The target is a GST N-terminal domain-containing protein from Parachlamydiales bacterium.

Target sequence: MRWLSFFLAALFPFGGTLSLAATGGALNPSIETPVLTLYYAPWCYYSHKVLNYLDRIHKRVPLKDIQNPLYKEELIRLGGKRQIPCLIINQEALYESNEIIAWLSQHQDLLEDRYDTERT

Starting nanobody, numbered sequentially along the chain: QVQLQESGGGLVQAGGSLRLTCALSERSSNIIQLGWFRQPPGKEREFVASLFLSDGATHYTDSVKGRFTISRDNAENTLYLQMNSLKTEDTAVYYCAAADIRYPGSFNPFAYWGQGTQVTVSS

All structures and binding effects here are computed from modelled interfaces, not measured.

The binder bearing I32F/F107R is predicted to engage the target less tightly than its parent, the starting nanobody. Binder I32, in CDR1, has no steady contact, but F107, in CDR3, fills a pocket lined by target I66, K72, L75, I76, R82, Q83 and I84. The variant has no reliable pose. Arginine would bring positive charge among aliphatic and basic side chains, a plausible cost, though either edit could be responsible.

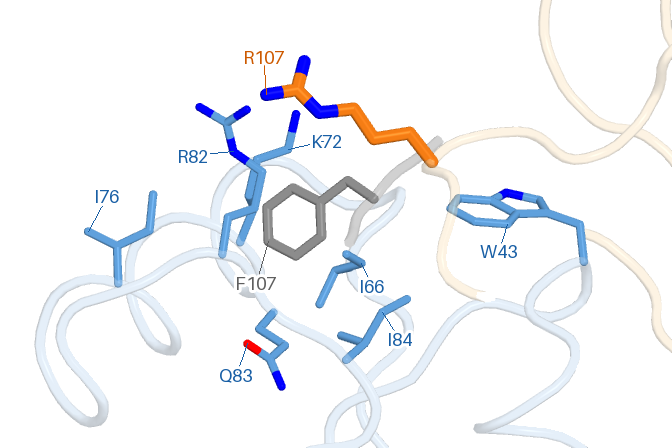
F107R is shown with target W43, I66, K72, I76 and R82 to I84, with the old side chain gray, the new one orange and the target's residues blue. Only one of the repeated predictions is pictured each time, with dashes for its possible hydrogen bonds; the discussion ignores those that don't recur across predictions.

With S28N/Q33D, both in CDR1, predicted binding stays about where it is. Binder position 28 makes no lasting contact either way. Q33 hydrogen-bonds to the backbone of target W43, and the shorter aspartate gives up that bond, which therefore seems dispensable. The parent is kept.

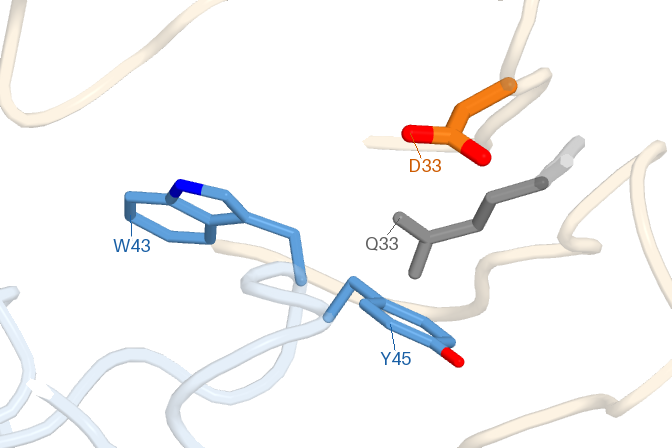
Q33D is shown with target W43 and Y45.

As long as S106H/F110W is included, the binder is expected to underperform the parent. In the parent's CDR3, S106 hydrogen-bonds to the backbone of target R82, and F110 rests against target W43. Both replacements are larger and may crowd the loop, but the modelled complex is too uncertain to tell.

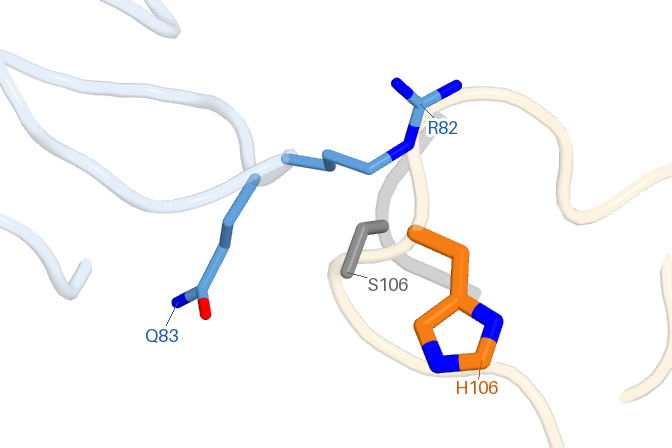
S106H is shown with target R82 and Q83.

S106Y/P109M probably impairs binding, according to the prediction. A large ring again replaces the binder's small serine, while a flexible methionine replaces the proline lying against target W43. No dependable pose emerges. Proline restricts the backbone, so losing it may loosen CDR3 as well as change a contact.

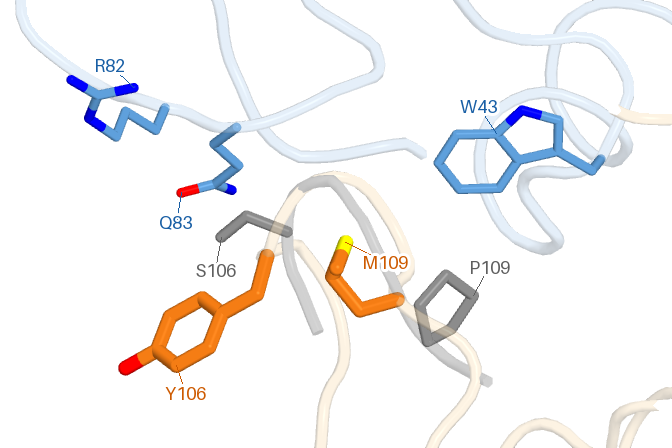
S106Y/P109M is shown with target W43, R82 and Q83.

The binder bearing I32Y alone is predicted to hold the target less tightly than the parent. Its placement is uncertain, and since binder I32 has no steady contact to lose, contacts do not explain the result. An aromatic ring may disturb CDR1, so I32F could also have contributed in the first design.

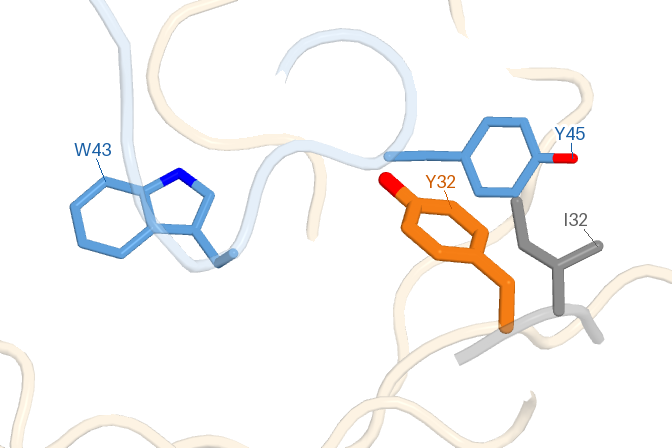
I32Y is shown with target W43 and Y45.

With F52T/F107L, predicted binding goes down. Binder F52, in CDR2, lies against target Y45, and F107 occupies the pocket. The variant cannot be placed with confidence. Leucine remains hydrophobic, but both replacements offer less surface than phenylalanine, which may weaken two separate contact patches at once.

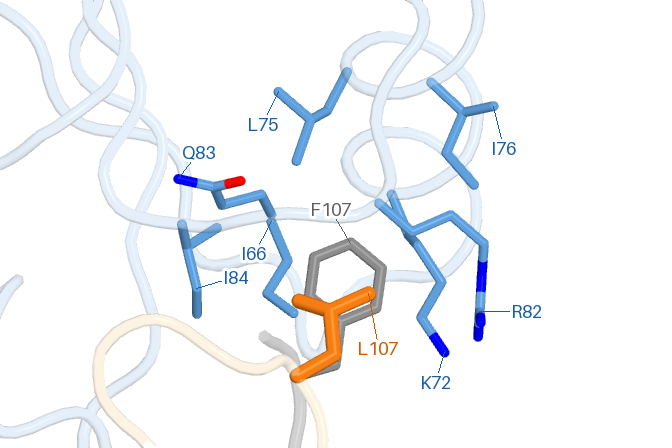
F107L is shown with target I66, K72, L75, I76 and R82 to I84.

A binder carrying F107Y/P109L is expected to fall short of the parent. Its pose is also unresolved. Tyrosine keeps the ring but would add a hydroxyl to a largely nonpolar pocket, while leucine removes the proline beside target W43. Either could account for the loss.

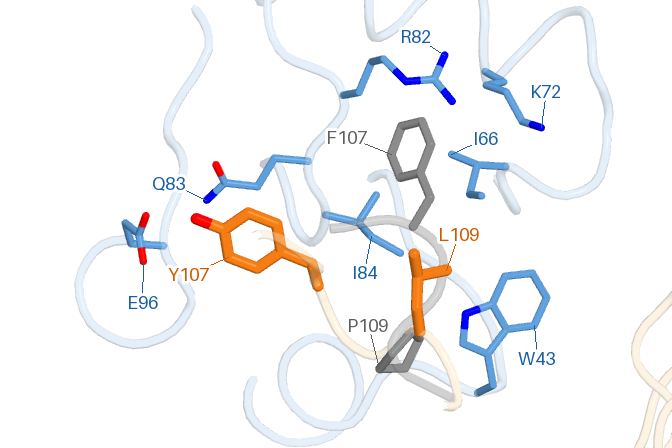
F107Y/P109L is laid onto the parent's pose, with target W43, I66, K72, R82 to I84 and E96.

P104L probably improves binding, the prediction suggests. In CDR3, binder P104 only grazes target Y46, whereas leucine settles against this helical residue. The gain may come from better nonpolar contact, from freeing the backbone of proline's constraint, or both. This design becomes the parent.

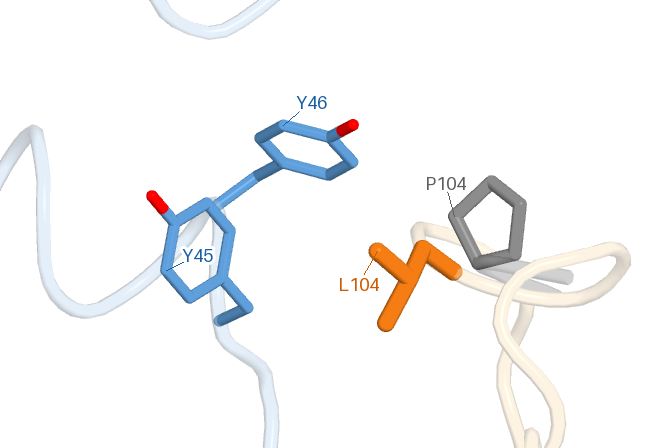
P104L is shown with target Y45 and Y46.

The binder bearing S50F/F52V/N108I is predicted to engage the target less tightly than the new parent. In CDR2, S50 only brushes target W43, while F50 reaches P42, W43 and H48. Binder V52 still meets target Y45, and position 108 stays marginal to W43. Added contacts thus need not help; the smaller side chain at 52 or crowding at 50 may offset them.

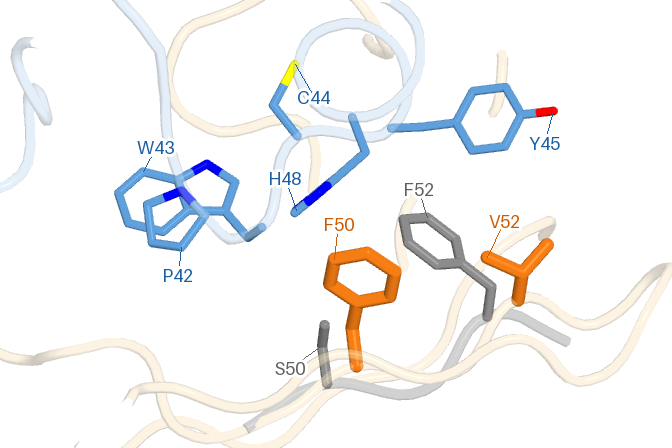
S50F/F52V is shown with target P42 to Y45 and H48.

With F52K/L104F/F110V, predicted binding drops sharply. The parent's three residues lie against target Y45, Y46 and W43, respectively, and the variant finds no trustworthy pose. Introducing a charge, enlarging one side chain and shrinking another may together spoil the fit to this aromatic surface.

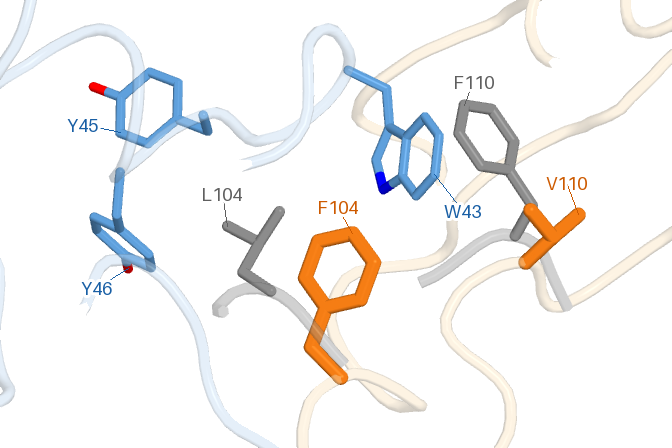
L104F/F110V is laid onto the parent's pose, with target W43, Y45 and Y46.

With I32P/Q33T included, the binder is expected to outbind the parent. Binder position 32 still has no steady contact, and T33 gives up the hydrogen bond to target W43, barely reaching that residue. The gains lie in CDR2: S50 now contacts target W43, and F52 adds W43 and C44. A stiffer, more compact CDR1 may let its neighboring loop sit closer. Both edits are carried forward.

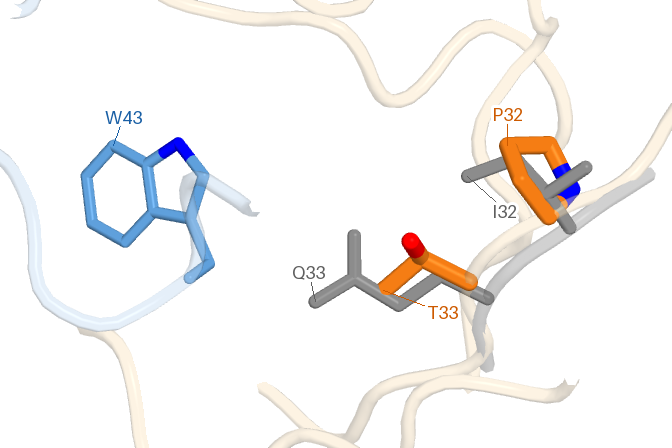
I32P/Q33T is shown with target W43.

F52V/L104A/P109A probably impairs binding severely, as modelled. Binder F52 now spans target W43, C44, Y45 and H48, while valine only skims Y45. A109 retains little of proline's contact with target W43, and binder F107 loses a backbone hydrogen bond to that tryptophan. A104 still meets target Y46, so the other two edits are the likelier causes.

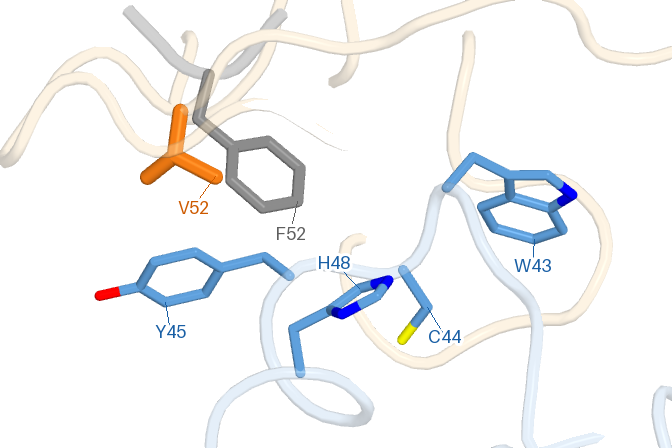
F52V is shown with target W43, C44, Y45 and H48.

The binder bearing N30S/T33Q is predicted to bind less tightly than the parent. Binder position 30 stays clear of the target. Q33 recovers its hydrogen bond to the backbone of target W43, but the contacts recently gained by binder S50 and F52 disappear. This suggests that threonine permits CDR2 packing worth more than glutamine's bond.

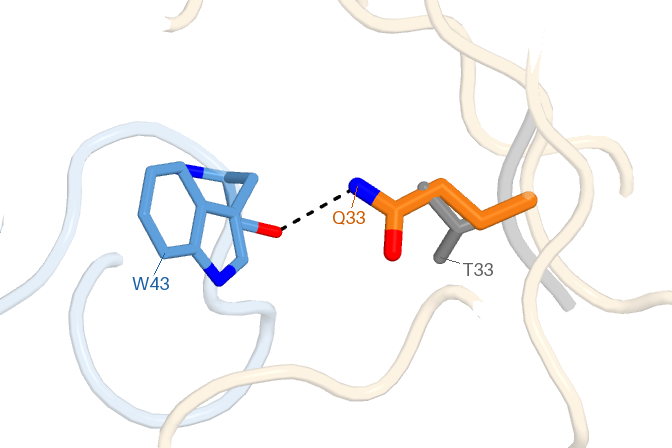
T33Q is shown with target W43.

With F52L/L104I, predicted binding falls steeply. Binder L52 keeps only target H48 from phenylalanine's broad patch, and F107 again loses its backbone bond to target W43. Gains elsewhere do not compensate: I104 reaches target Y45 as well as Y46, T33 bonds to and packs against W43, and framework F47 packs against Q67. A flat ring at binder position 52 appears hard to replace.

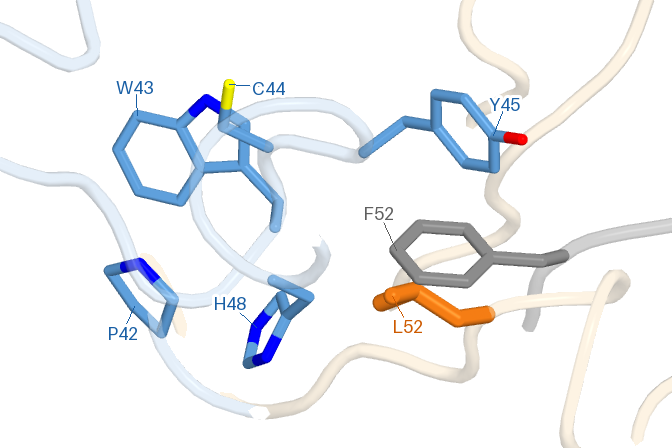
F52L is shown with target P42 to Y45 and H48.

As long as H59F/G105N is present, the binder is expected to trail the parent. In CDR2, position 59 shifts from target H48 to P42. In CDR3, N105 preserves glycine's backbone-to-backbone hydrogen bond with target I84 and adds contact with Y46 and Q83. The contacts offer no clear explanation, although asparagine could strain a turn suited to glycine.

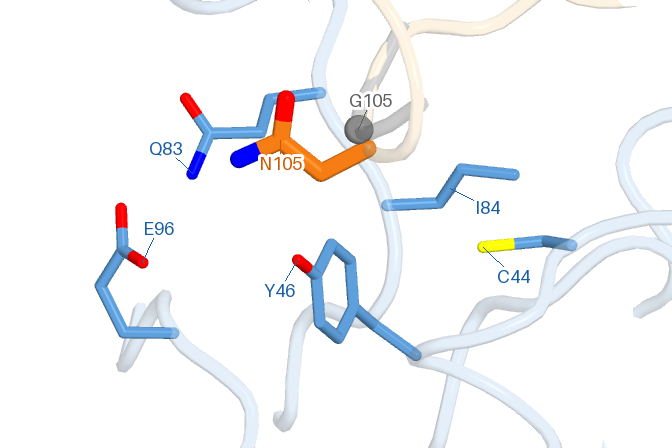
G105N is shown with target C44, Y46, Q83, I84 and E96.

H59A/F107Q probably weakens binding greatly, by prediction. Binder A59 trades target H48 for P42. Q107 hydrogen-bonds to the backbones of target W43 and R82 but loses all of phenylalanine's pocket packing, and binder G105 loses its bond to target I84. New hydrogen bonds from binder S50 to target P42 and D55 to H48 seem a poor substitute for a buried ring.

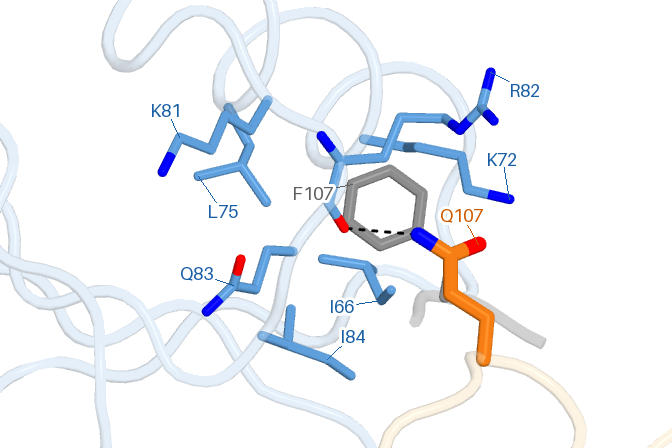
F107Q is shown with target I66, K72, L75 and K81 to I84.

The binder bearing S54D/L104A is predicted to engage the target more tightly than the parent. In CDR2, D54 lightly touches target Y45 and H48, while A104 maintains contact with Y46, so leucine's bulk appears unnecessary. Binder P32 now meets target Y45, and T33 bonds to and packs against W43, though H59 leaves target H48. Aspartate may suit the nearby target K49, but neither edit is isolated. Both are carried forward.

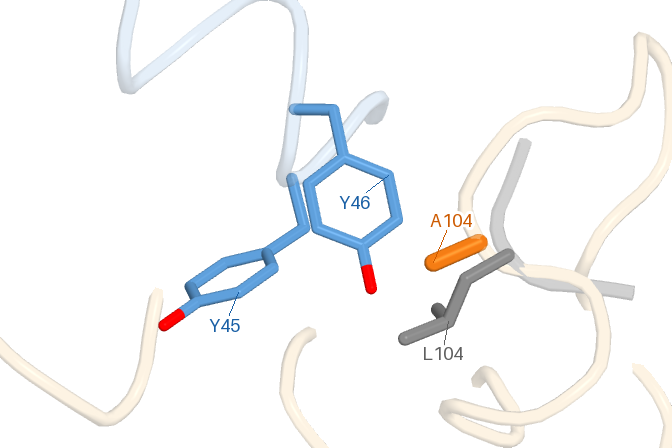
L104A is shown with target Y45 and Y46.

With S50V/S106T/F110H, predicted binding goes up. Binder V50 loses serine's hydrogen bond to target P42 but offers a nonpolar surface to W43. H110 keeps a ring against that tryptophan, and T106, like the parent's serine, only grazes target R82 and I84. Binder T33 moves from target W43 to Y45, F52 leaves target C44, and D54 forms a salt bridge with target K49. The benefit may lie in this resettling, and all three edits are kept.

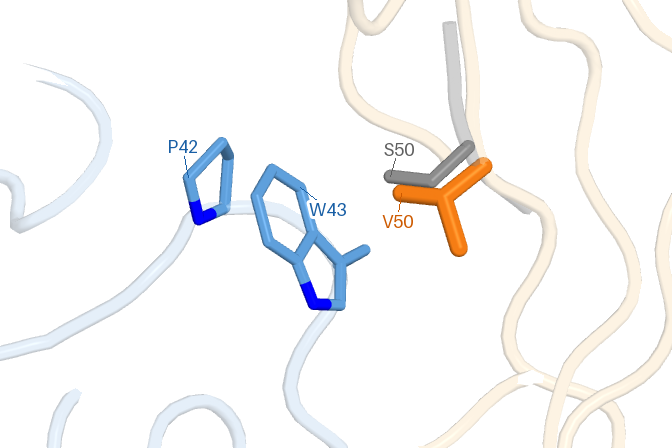
S50V is shown with target P42 and W43.

This design is the best overall, with a confidently modelled interface and predicted binding far better than that of the starting nanobody.

Final sequence: QVQLQESGGGLVQAGGSLRLTCALSERSSNIPTLGWFRQPPGKEREFVAVLFLDDGATHYTDSVKGRFTISRDNAENTLYLQMNSLKTEDTAVYYCAAADIRYAGTFNPHAYWGQGTQVTVSS

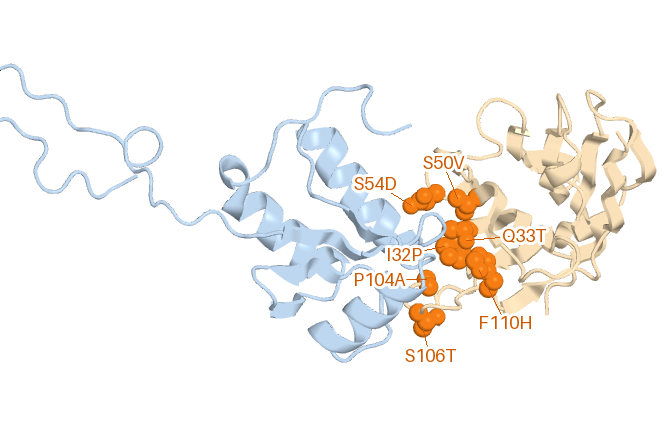
The whole final complex is shown with the target pale blue, the binder pale orange and the side chains that differ from the start as orange spheres.

The predictions favor a binder that encloses target W43 and fills the pocket around target I66, L75, I76 and I84. Phenylalanine suits binder position 107 in that pocket, and position 52 across target W43, Y45 and H48; every design replacing either fares worse, though always alongside other edits. Framework F37 and F47, a compact V50, P109 and a ring at 110 complete the binder's enclosure of the tryptophan.

Along the target helix, the predictions favor compact binder residues, with P32 and T33 against Y45 and alanine at 104 against Y46. Polar groups suit the edges, where binder D54 pairs with target K49, D55 hydrogen-bonds to target H48 and N52, and G105 bonds to the backbone of target I84. They disfavor aromatic bulk at binder positions 32, 50 and 106, loss of P109, and hydrogen bonds gained at the expense of packing by F52 or F107.